# Side-chain replacements in a minibinder against an Lrp/AsnC family regulator

The target is an Lrp/AsnC family transcriptional regulator from Pseudomonadota, or possibly one domain of it. Its site combines an exposed strand edge, a neighbouring helix and nearby loops, with both hydrophobic and charged side chains.

Target sequence: MQQMTQRDLDPMDLRILDVLQQNGNASAAEIAEQVGLTATTAWRRISRLEEEGIIRQRVALLDREAVGLTVMVFATVRLSSQGRDAIEKFKQAVRKHPEILECYTMLGETDFLLRIVTRDIKAYEAFYLDYLSRFPGVQVVNSSIALAPIKETTALPLTKA

Starting 63-residue minibinder: DPTAEATARKQAERLAQARALAAGRPGASVTVFERYEGGRVVQIDTEFRLSPRFQLRWRAILR

Predicted structure:
């Protein structure tokens, strides 16, 4: 897939995006009514925003505890080697495991930050022993459980753009 | 504070799970550190070790 160039967003685009990120179930007609467009014009703008990749995807957000994934761990990982091959092998291993929701490269004493979800602590131990600790090059893993979230949102701050 | 109550419940659940997993396992430990204000516990830090290479830590803020 060709990489799309991001385009400037006009104020109406931002209003549409704000409605959608607050209510993903909103139809093009409902959005049009809220922002003062025709349904056809709202549909065209939404379609363009999807084609350009501004709207990355439209998905349901699940309550992870309601679906039985009660443990969320933030883990930091240090590799024994910083070579290109070691890093790429680690990245490939990460991509294969749906328990890992996010993985970022870090600057500092650790190489990666991971967000991991499992059913319980026993399941996290099994995931660590069977997979994470055996990913290529892993030297150190530090794991911290996130208890209750103080704030957790997917909504981006669009009003000052 | 509803957030503090939810955190207390989760702390109790996670501590019970950690203690159950540590039971009967040589070298495993669960260590709890409490901080008090005015005779009330306001923070609980938990460190769960199963081996030299496997540790879990978390903090419950109860205020």
């Amino acid at each position: 897939m060709q990489q799309m160039t991001q385009r400037d967003l006009d104020p109406m685009d931002l209003r549409i995006l704000d409605v959608l990120q607050q209510n993903g179930n909103a139809s093009a007609a409902e959005i049009a009514e809220q922002v003062g467009l025709t349904a056809t014009t709202a549909w065209r703008r939404i379609s363009r925003l999807e084609e350009e990749g501004i709207i990355r995807q439209r998905v349901a957000l699940l309550d992870r505890e309601a679906v039985g994934l009660t443990v969320m761990v933030f883990a930091t990982v240090r590799l024994s080697s910083q070579g290109r091959d070691a890093i790429e092998k680690f990245k490939q291993a990460v991509r294969k495991h749906p328990e890992i929701l996010e993985c970022y490269t870090m600057l500092g004493e650790t190489d990666f930050l991971l967000r991991i979800v499992t059913r319980d602590i026993k399941a996290y131990e099994a995931f660590y022993l069977d997979y994470l600790s055996r990913f290529p090059g892993v030297q150190v893993v530090n794991s911290s459980i996130a208890l209750a979230p103080i704030k957790e949102t997917t909504a981006l701050p669009l009003t000052k753009a | 504070d509803p957030t503090a109550e939810a955190t207390a419940r989760k702390q109790a659940e996670r501590l019970a799970q950690a203690r159950a997993l540590a039971a009967g396992r040589p070298g495993a430990s669960v260590t709890v550190f409490e901080r008090y204000e005015g005779g009330r516990v306001v923070q609980i830090d938990t460190e769960f070790r199963l081996s030299p290479r496997f540790q879990l830590r978390w903090r419950a803020i109860l205020r």

The binder meets the site mainly through helix 1 and strand 3. All structures are computed rather than measured, as is every judgement that a replacement strengthens, weakens or maintains binding. Each design is made from, and compared with, the best design so far.

## The strand pairing

The first design carries R57F in binder strand 3, where R57 forms backbone-to-backbone hydrogen bonds with target S143 and I145. The replacement is predicted to be severely damaging. The binder can no longer be placed reliably on the target, so its new contacts are unknown. Phenylalanine has the same backbone groups as arginine, and the original hydrogen bonds do not explain the result.

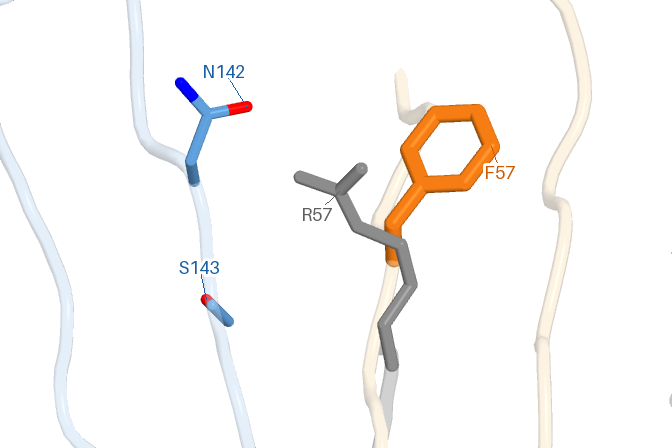
R57F laid onto the earlier design's pose near target N142 and S143, with the old side chain in gray, the new one in orange and target residues in blue. Each close-up shows one of several predicted models, with close polar atoms joined by dashes; only those that persist from model to model count as bonds in the text.

R57I puts a β-branched residue at the same position opposite target S143 and I145. The modelled interaction gets much weaker, again without a dependable binding geometry. Isoleucine generally suits strands, so the trouble may lie in exchanging a polar side chain for a hydrophobic one. The starting design remains the best so far.

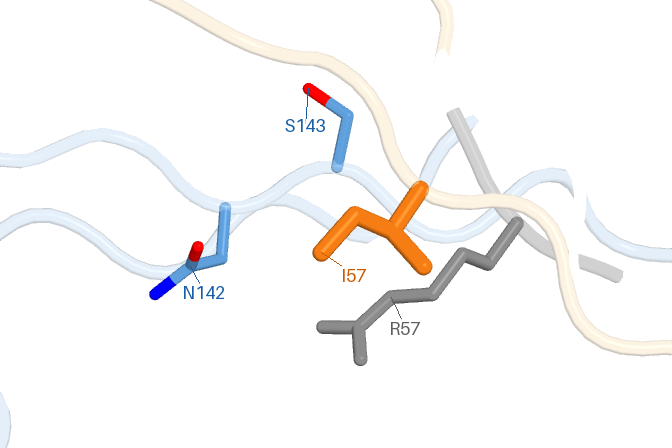
R57I beside target N142 and S143.

## Helix 1 and the adjoining strand contacts

In T7L+K10Y+L56I, three binder positions change. T7 grazes target L147 and A148, while K10 packs against both and forms a salt bridge with target E65. L56, in strand 3, sits against target V73, Y124, S143 and I145. The combination is expected to hurt greatly, and no reliable complex emerges. Losing the charge pair or changing the branching at position 56 could be responsible, but the effects cannot be separated.

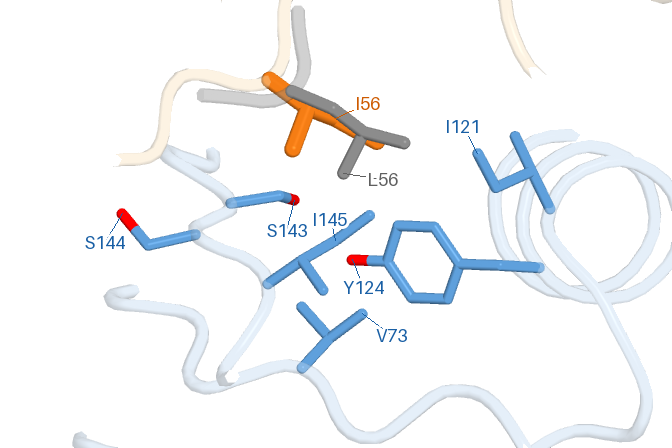
L56I laid onto the earlier design's pose, among target V73, I121, Y124, S143, S144 and I145.

The next design is T3Y+R14L+Q55R. In helix 1, T3 has no lasting contact, and R14 hydrogen-bonds to the backbone of target T70 while lying against T70, V71 and I121. Q55, in strand 3, only brushes target S143. The modelled interaction gets much stronger, and all three replacements are carried forward.

Binder Y3 now rests on target A148 and I150, L14 meets target I121, I145 and L147, and R55 lightly touches target N142 and S143. Elsewhere, binder K10 gains a hydrogen bond to the target T70 backbone, and binder W58 reaches target I121. Broader coverage of the hydrophobic surface is a plausible reason, although no single replacement can be credited.

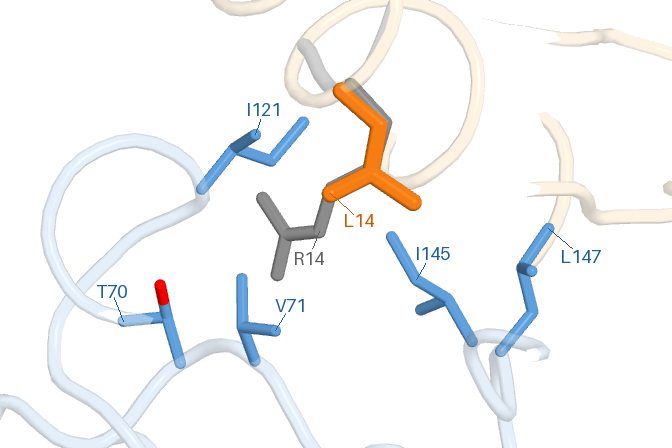
R14L with target T70, V71, I121, I145 and L147.

Y3E replaces the tyrosine lying on target A148 and I150 with an acidic residue. It is predicted to be tolerated, with essentially no change, and Y3 stays in the best design so far. E3 makes no persistent contact. The ring therefore appears dispensable, which suggests that the preceding gain owes more to R14L, Q55R or both.

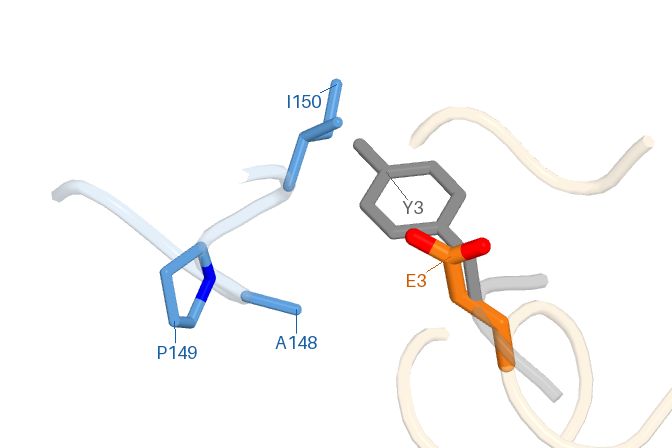
Y3E beside target A148, P149 and I150.

Further along helix 1, Q17G removes a side chain that packs against target I121 and hydrogen-bonds to its backbone. This is expected to hurt. G17 keeps neither contact, and the flexibility of glycine may also make the helix less stable.

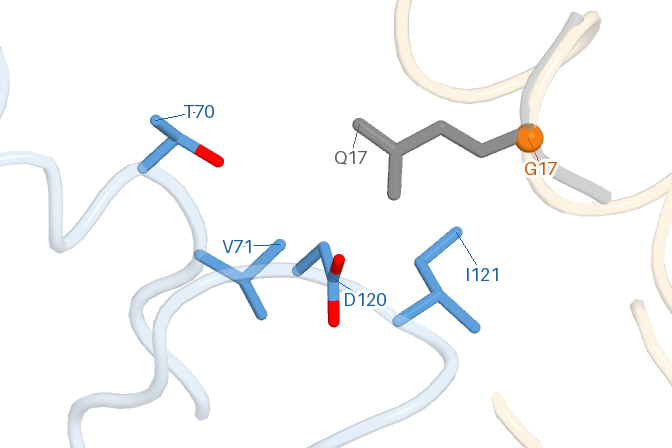
Q17G near target T70, V71, D120 and I121.

K10V changes the helix 1 lysine that pairs with target E65, bonds to the T70 backbone and lies along L147. The modelled interaction gets weaker. Valine retains only a glancing contact with target L147. The position probably suits lysine because its long carbon chain covers the leucine while its charged tip reaches two polar partners.

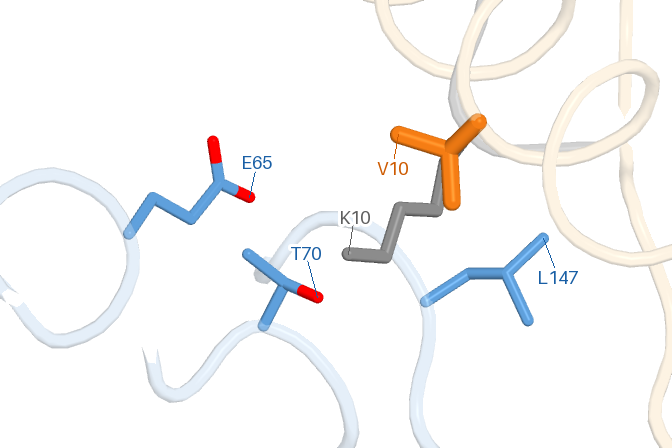
K10V with target E65, T70 and L147.

## Strand 3 and its surroundings

R57N returns to the binder residue whose backbone pairs with target S143 and I145. Predicted binding is about the same, and R57 is retained. Asparagine preserves the pairing, so arginine's length and charge seem unnecessary here. The contrast with phenylalanine and isoleucine fits a preference for polar side chains, although those were tried in the starting design, which may be less forgiving.

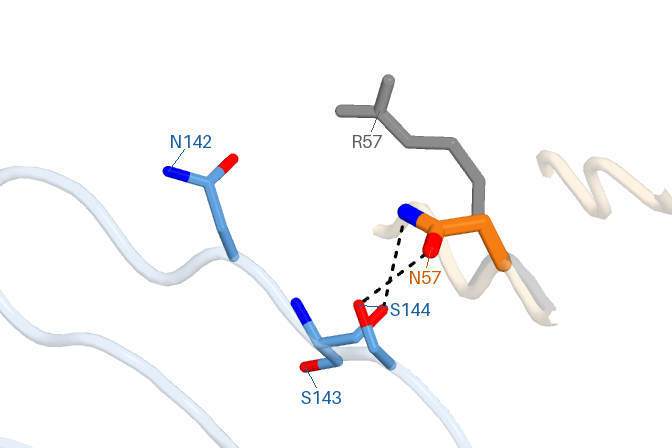
R57N opposite target N142, S143 and S144.

A60G removes a methyl group from a strand 3 residue that only skims target L147. The replacement is predicted to be neutral and is not carried forward. Glycine keeps the same marginal contact, suggesting that the methyl contributes little to the interface.

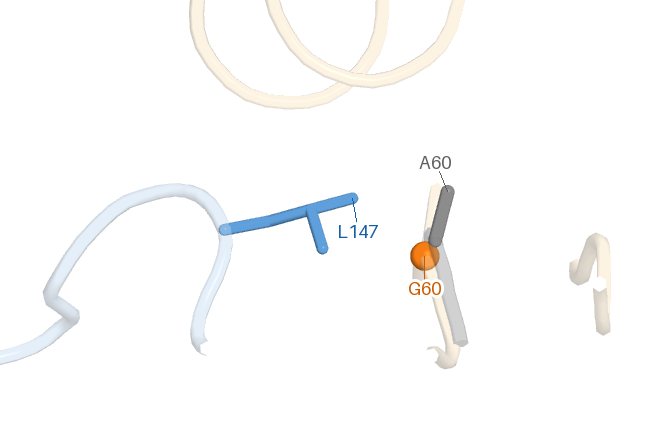
A60G next to target L147.

K10I+R53L+L56R alters the binder lysine that engages target E65, T70 and L147, along with loop residue R53, whose backbone hydrogen-bonds to target Y128. It also replaces L56, which lies among target V73, I121, Y124, S143 and I145. Together these are predicted to be highly damaging, and the binder's placement becomes uncertain. A charge in the largely hydrophobic surroundings of position 56 is a likely cost, as is losing the lysine, but neither is isolated here.

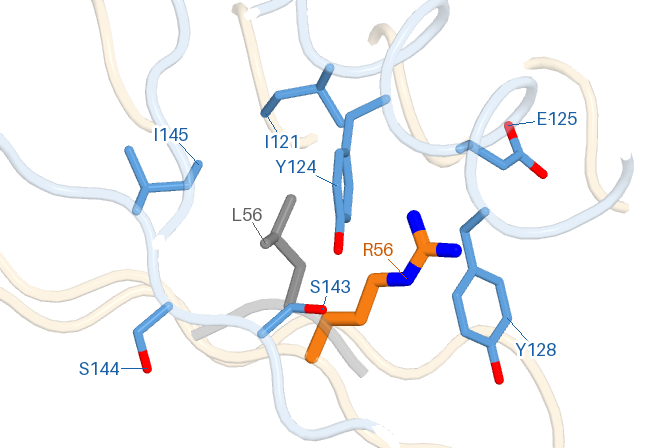
L56R laid onto the earlier design's pose, with target I121, Y124, E125, Y128, S143, S144 and I145.

A6T+L56T+W58I changes the same leucine and two other binder residues. A6, in helix 1, grazes target A148, and W58, in strand 3, covers target I121, I145 and L147. The modelled interaction gets far weaker.

Binder T6 packs against target A148, but T56 keeps only target S143 and I145, and I58 loses target I121. Binder L14 also parts from target I145 and L147, while binder F48 picks up I145. The two smaller strand residues probably leave the hydrophobic centre underfilled, though each replacement's share is unknown.

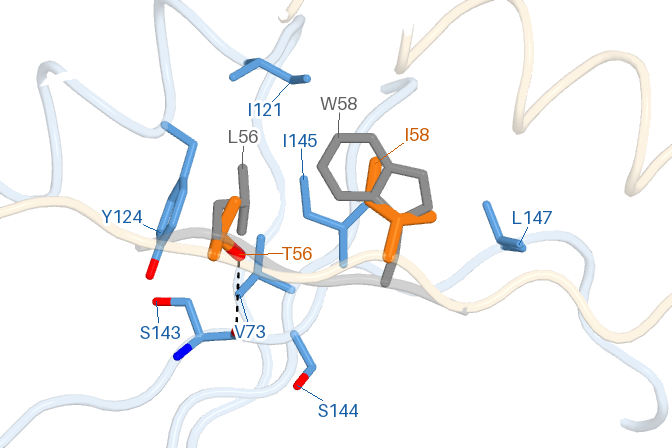
L56T+W58I among target V73, I121, Y124, S143, S144, I145 and L147.

F54L exchanges the strand 3 ring that rests on target Y124, E125 and Y128 for an aliphatic side chain. It is predicted to be tolerated, with no clear gain or loss, so F54 stays. Leucine still meets target E125 and Y128 but not Y124, and binder L56 and W58 lose touch with target I121. A somewhat smaller hydrophobic residue apparently covers enough of this helix.

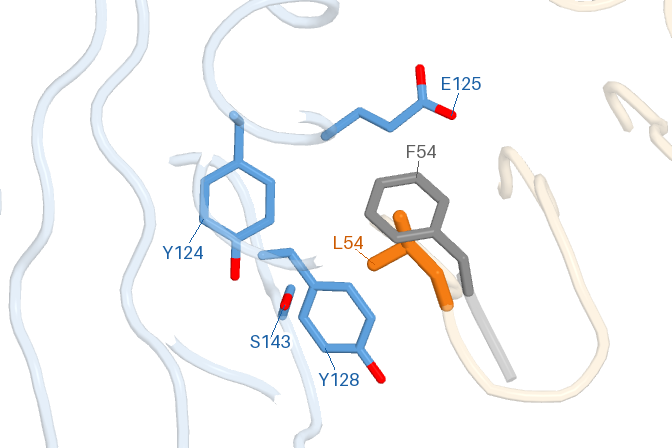
F54L with target Y124, E125, Y128 and S143.

## The flanks of the hydrophobic patch

T7N alters a helix 1 threonine that lightly touches target L147 and A148. The replacement is expected to help, and this becomes the best design so far. N7 packs against target L147 and hydrogen-bonds to the backbone of A148. Its amide extends further than the threonine hydroxyl, which likely lets it reach the exposed backbone of this loop.

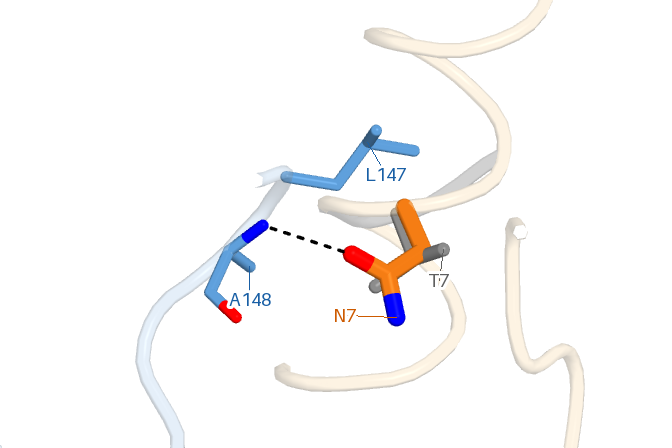
T7N beside target L147 and A148.

In binder strand 2, F48L replaces a ring that presses on target I121. This is predicted to be advantageous and is carried forward. L48 makes only faint contact with I121, so direct contacts do not explain the gain. One possibility is that the smaller residue fits better among the binder's own side chains.

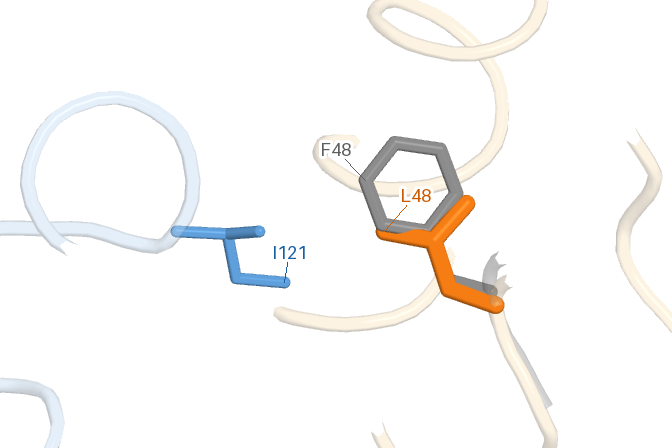
F48L next to target I121.

L21F+R25A+R55S spans three parts of the binder. L21, in helix 1, lies against target I121 and K122; loop residue R25 forms a salt bridge with target E125; and R55 brushes target N142 and S143. The set is expected to hurt substantially.

F21 contacts target E125 in place of its former partners, A25 has no stable contact, and S55 just touches target S143. Binder E13 also comes close to the like-charged target E65. Lost packing, the missing salt bridge and charge repulsion may all contribute.

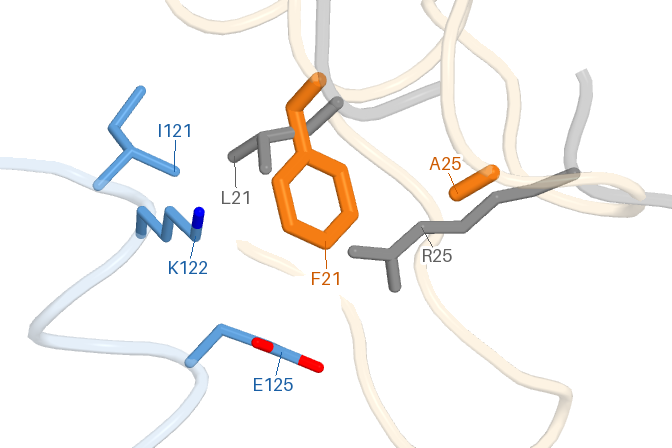
L21F+R25A with target I121, K122 and E125.

## The aromatic residues of strand 3

F54W enlarges the binder ring that lies on target Y124, E125 and Y128. The modelled interaction gets weaker. Tryptophan touches the same three residues, so the contacts offer no explanation. Since leucine is tolerated in an earlier design, the position may accept a medium-sized hydrophobic group more readily than a bulky indole.

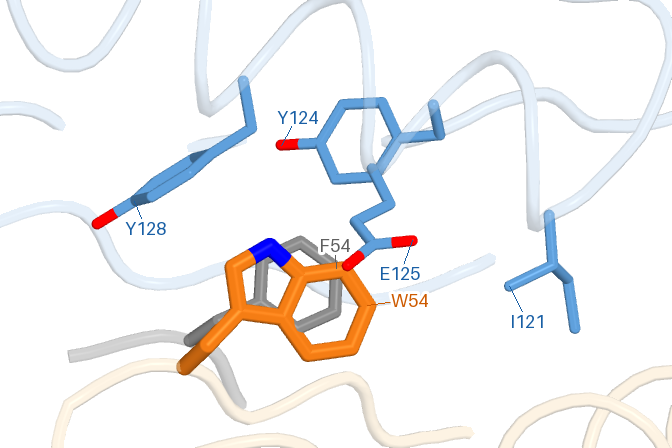
F54W with target I121, Y124, E125 and Y128.

W58Y substitutes tyrosine for the tryptophan spanning target I121, I145 and L147. The replacement is predicted to be damaging. Y58 holds on to I145 and L147 but misses I121, as isoleucine does at this position. The broader indole is probably needed to bridge all three.

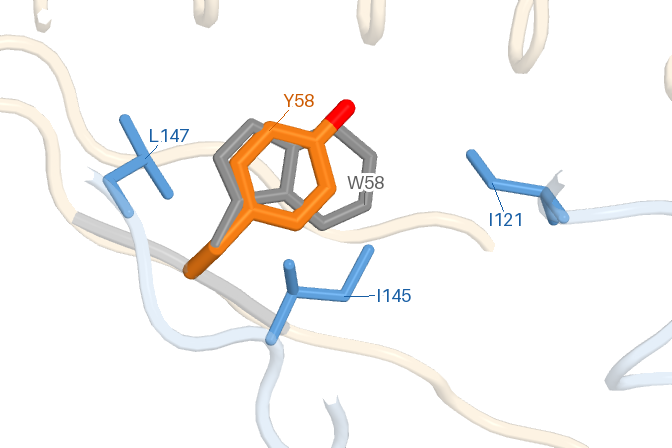
W58Y against target I121, I145 and L147.

## The whole interface

The best design overall carries T3Y+T7N+R14L+F48L+Q55R. Its modelled interaction is much stronger than that of the starting design, and its interface is predicted with confidence.

Final sequence: DPYAEANARKQAELLAQARALAAGRPGASVTVFERYEGGRVVQIDTELRLSPRFRLRWRAILR

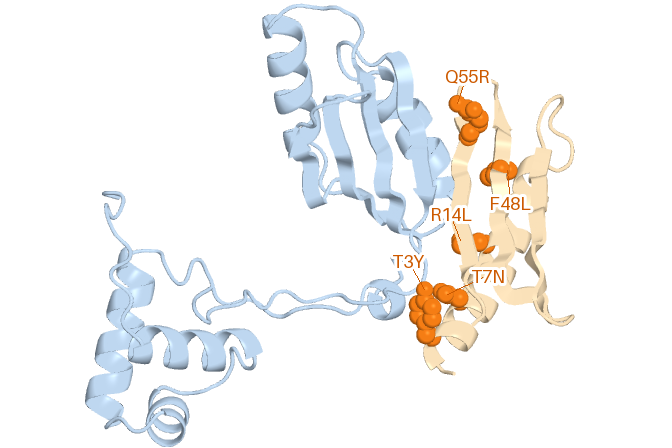
The final complex, with the target in pale blue, the binder in pale orange and side chains that differ from the start as orange spheres.

The predictions favor a binder that pairs a strand with target S143 and I145 and covers the hydrophobic surface formed by target I121, Y124, I145 and L147. Binder L56 and W58 supply much of that cover, together with L14, whose benefit is seen only in combination. Position 57 pairs through its backbone and accepts polar arginine or asparagine. Position 54 suits phenylalanine or leucine, and leucine is preferred to phenylalanine at 48.

Around this centre, the predictions favor polar side chains that reach specific partners: binder N7 for the target A148 backbone, K10 for target E65 and the T70 backbone, and Q17 for the target I121 backbone. Binder L21 and the salt bridge from R25 to target E125 also appear worth keeping, on the evidence of one combined design. Binder positions 3 and 60 seem to matter little.

The changes to avoid in the binder are hydrophobic residues at 57, a short nonpolar residue at 10, glycine at 17, tryptophan at 54 and smaller side chains at 58. Replacing L56 also looks risky: every design that does so is predicted to bind far more weakly, although each carries other replacements too.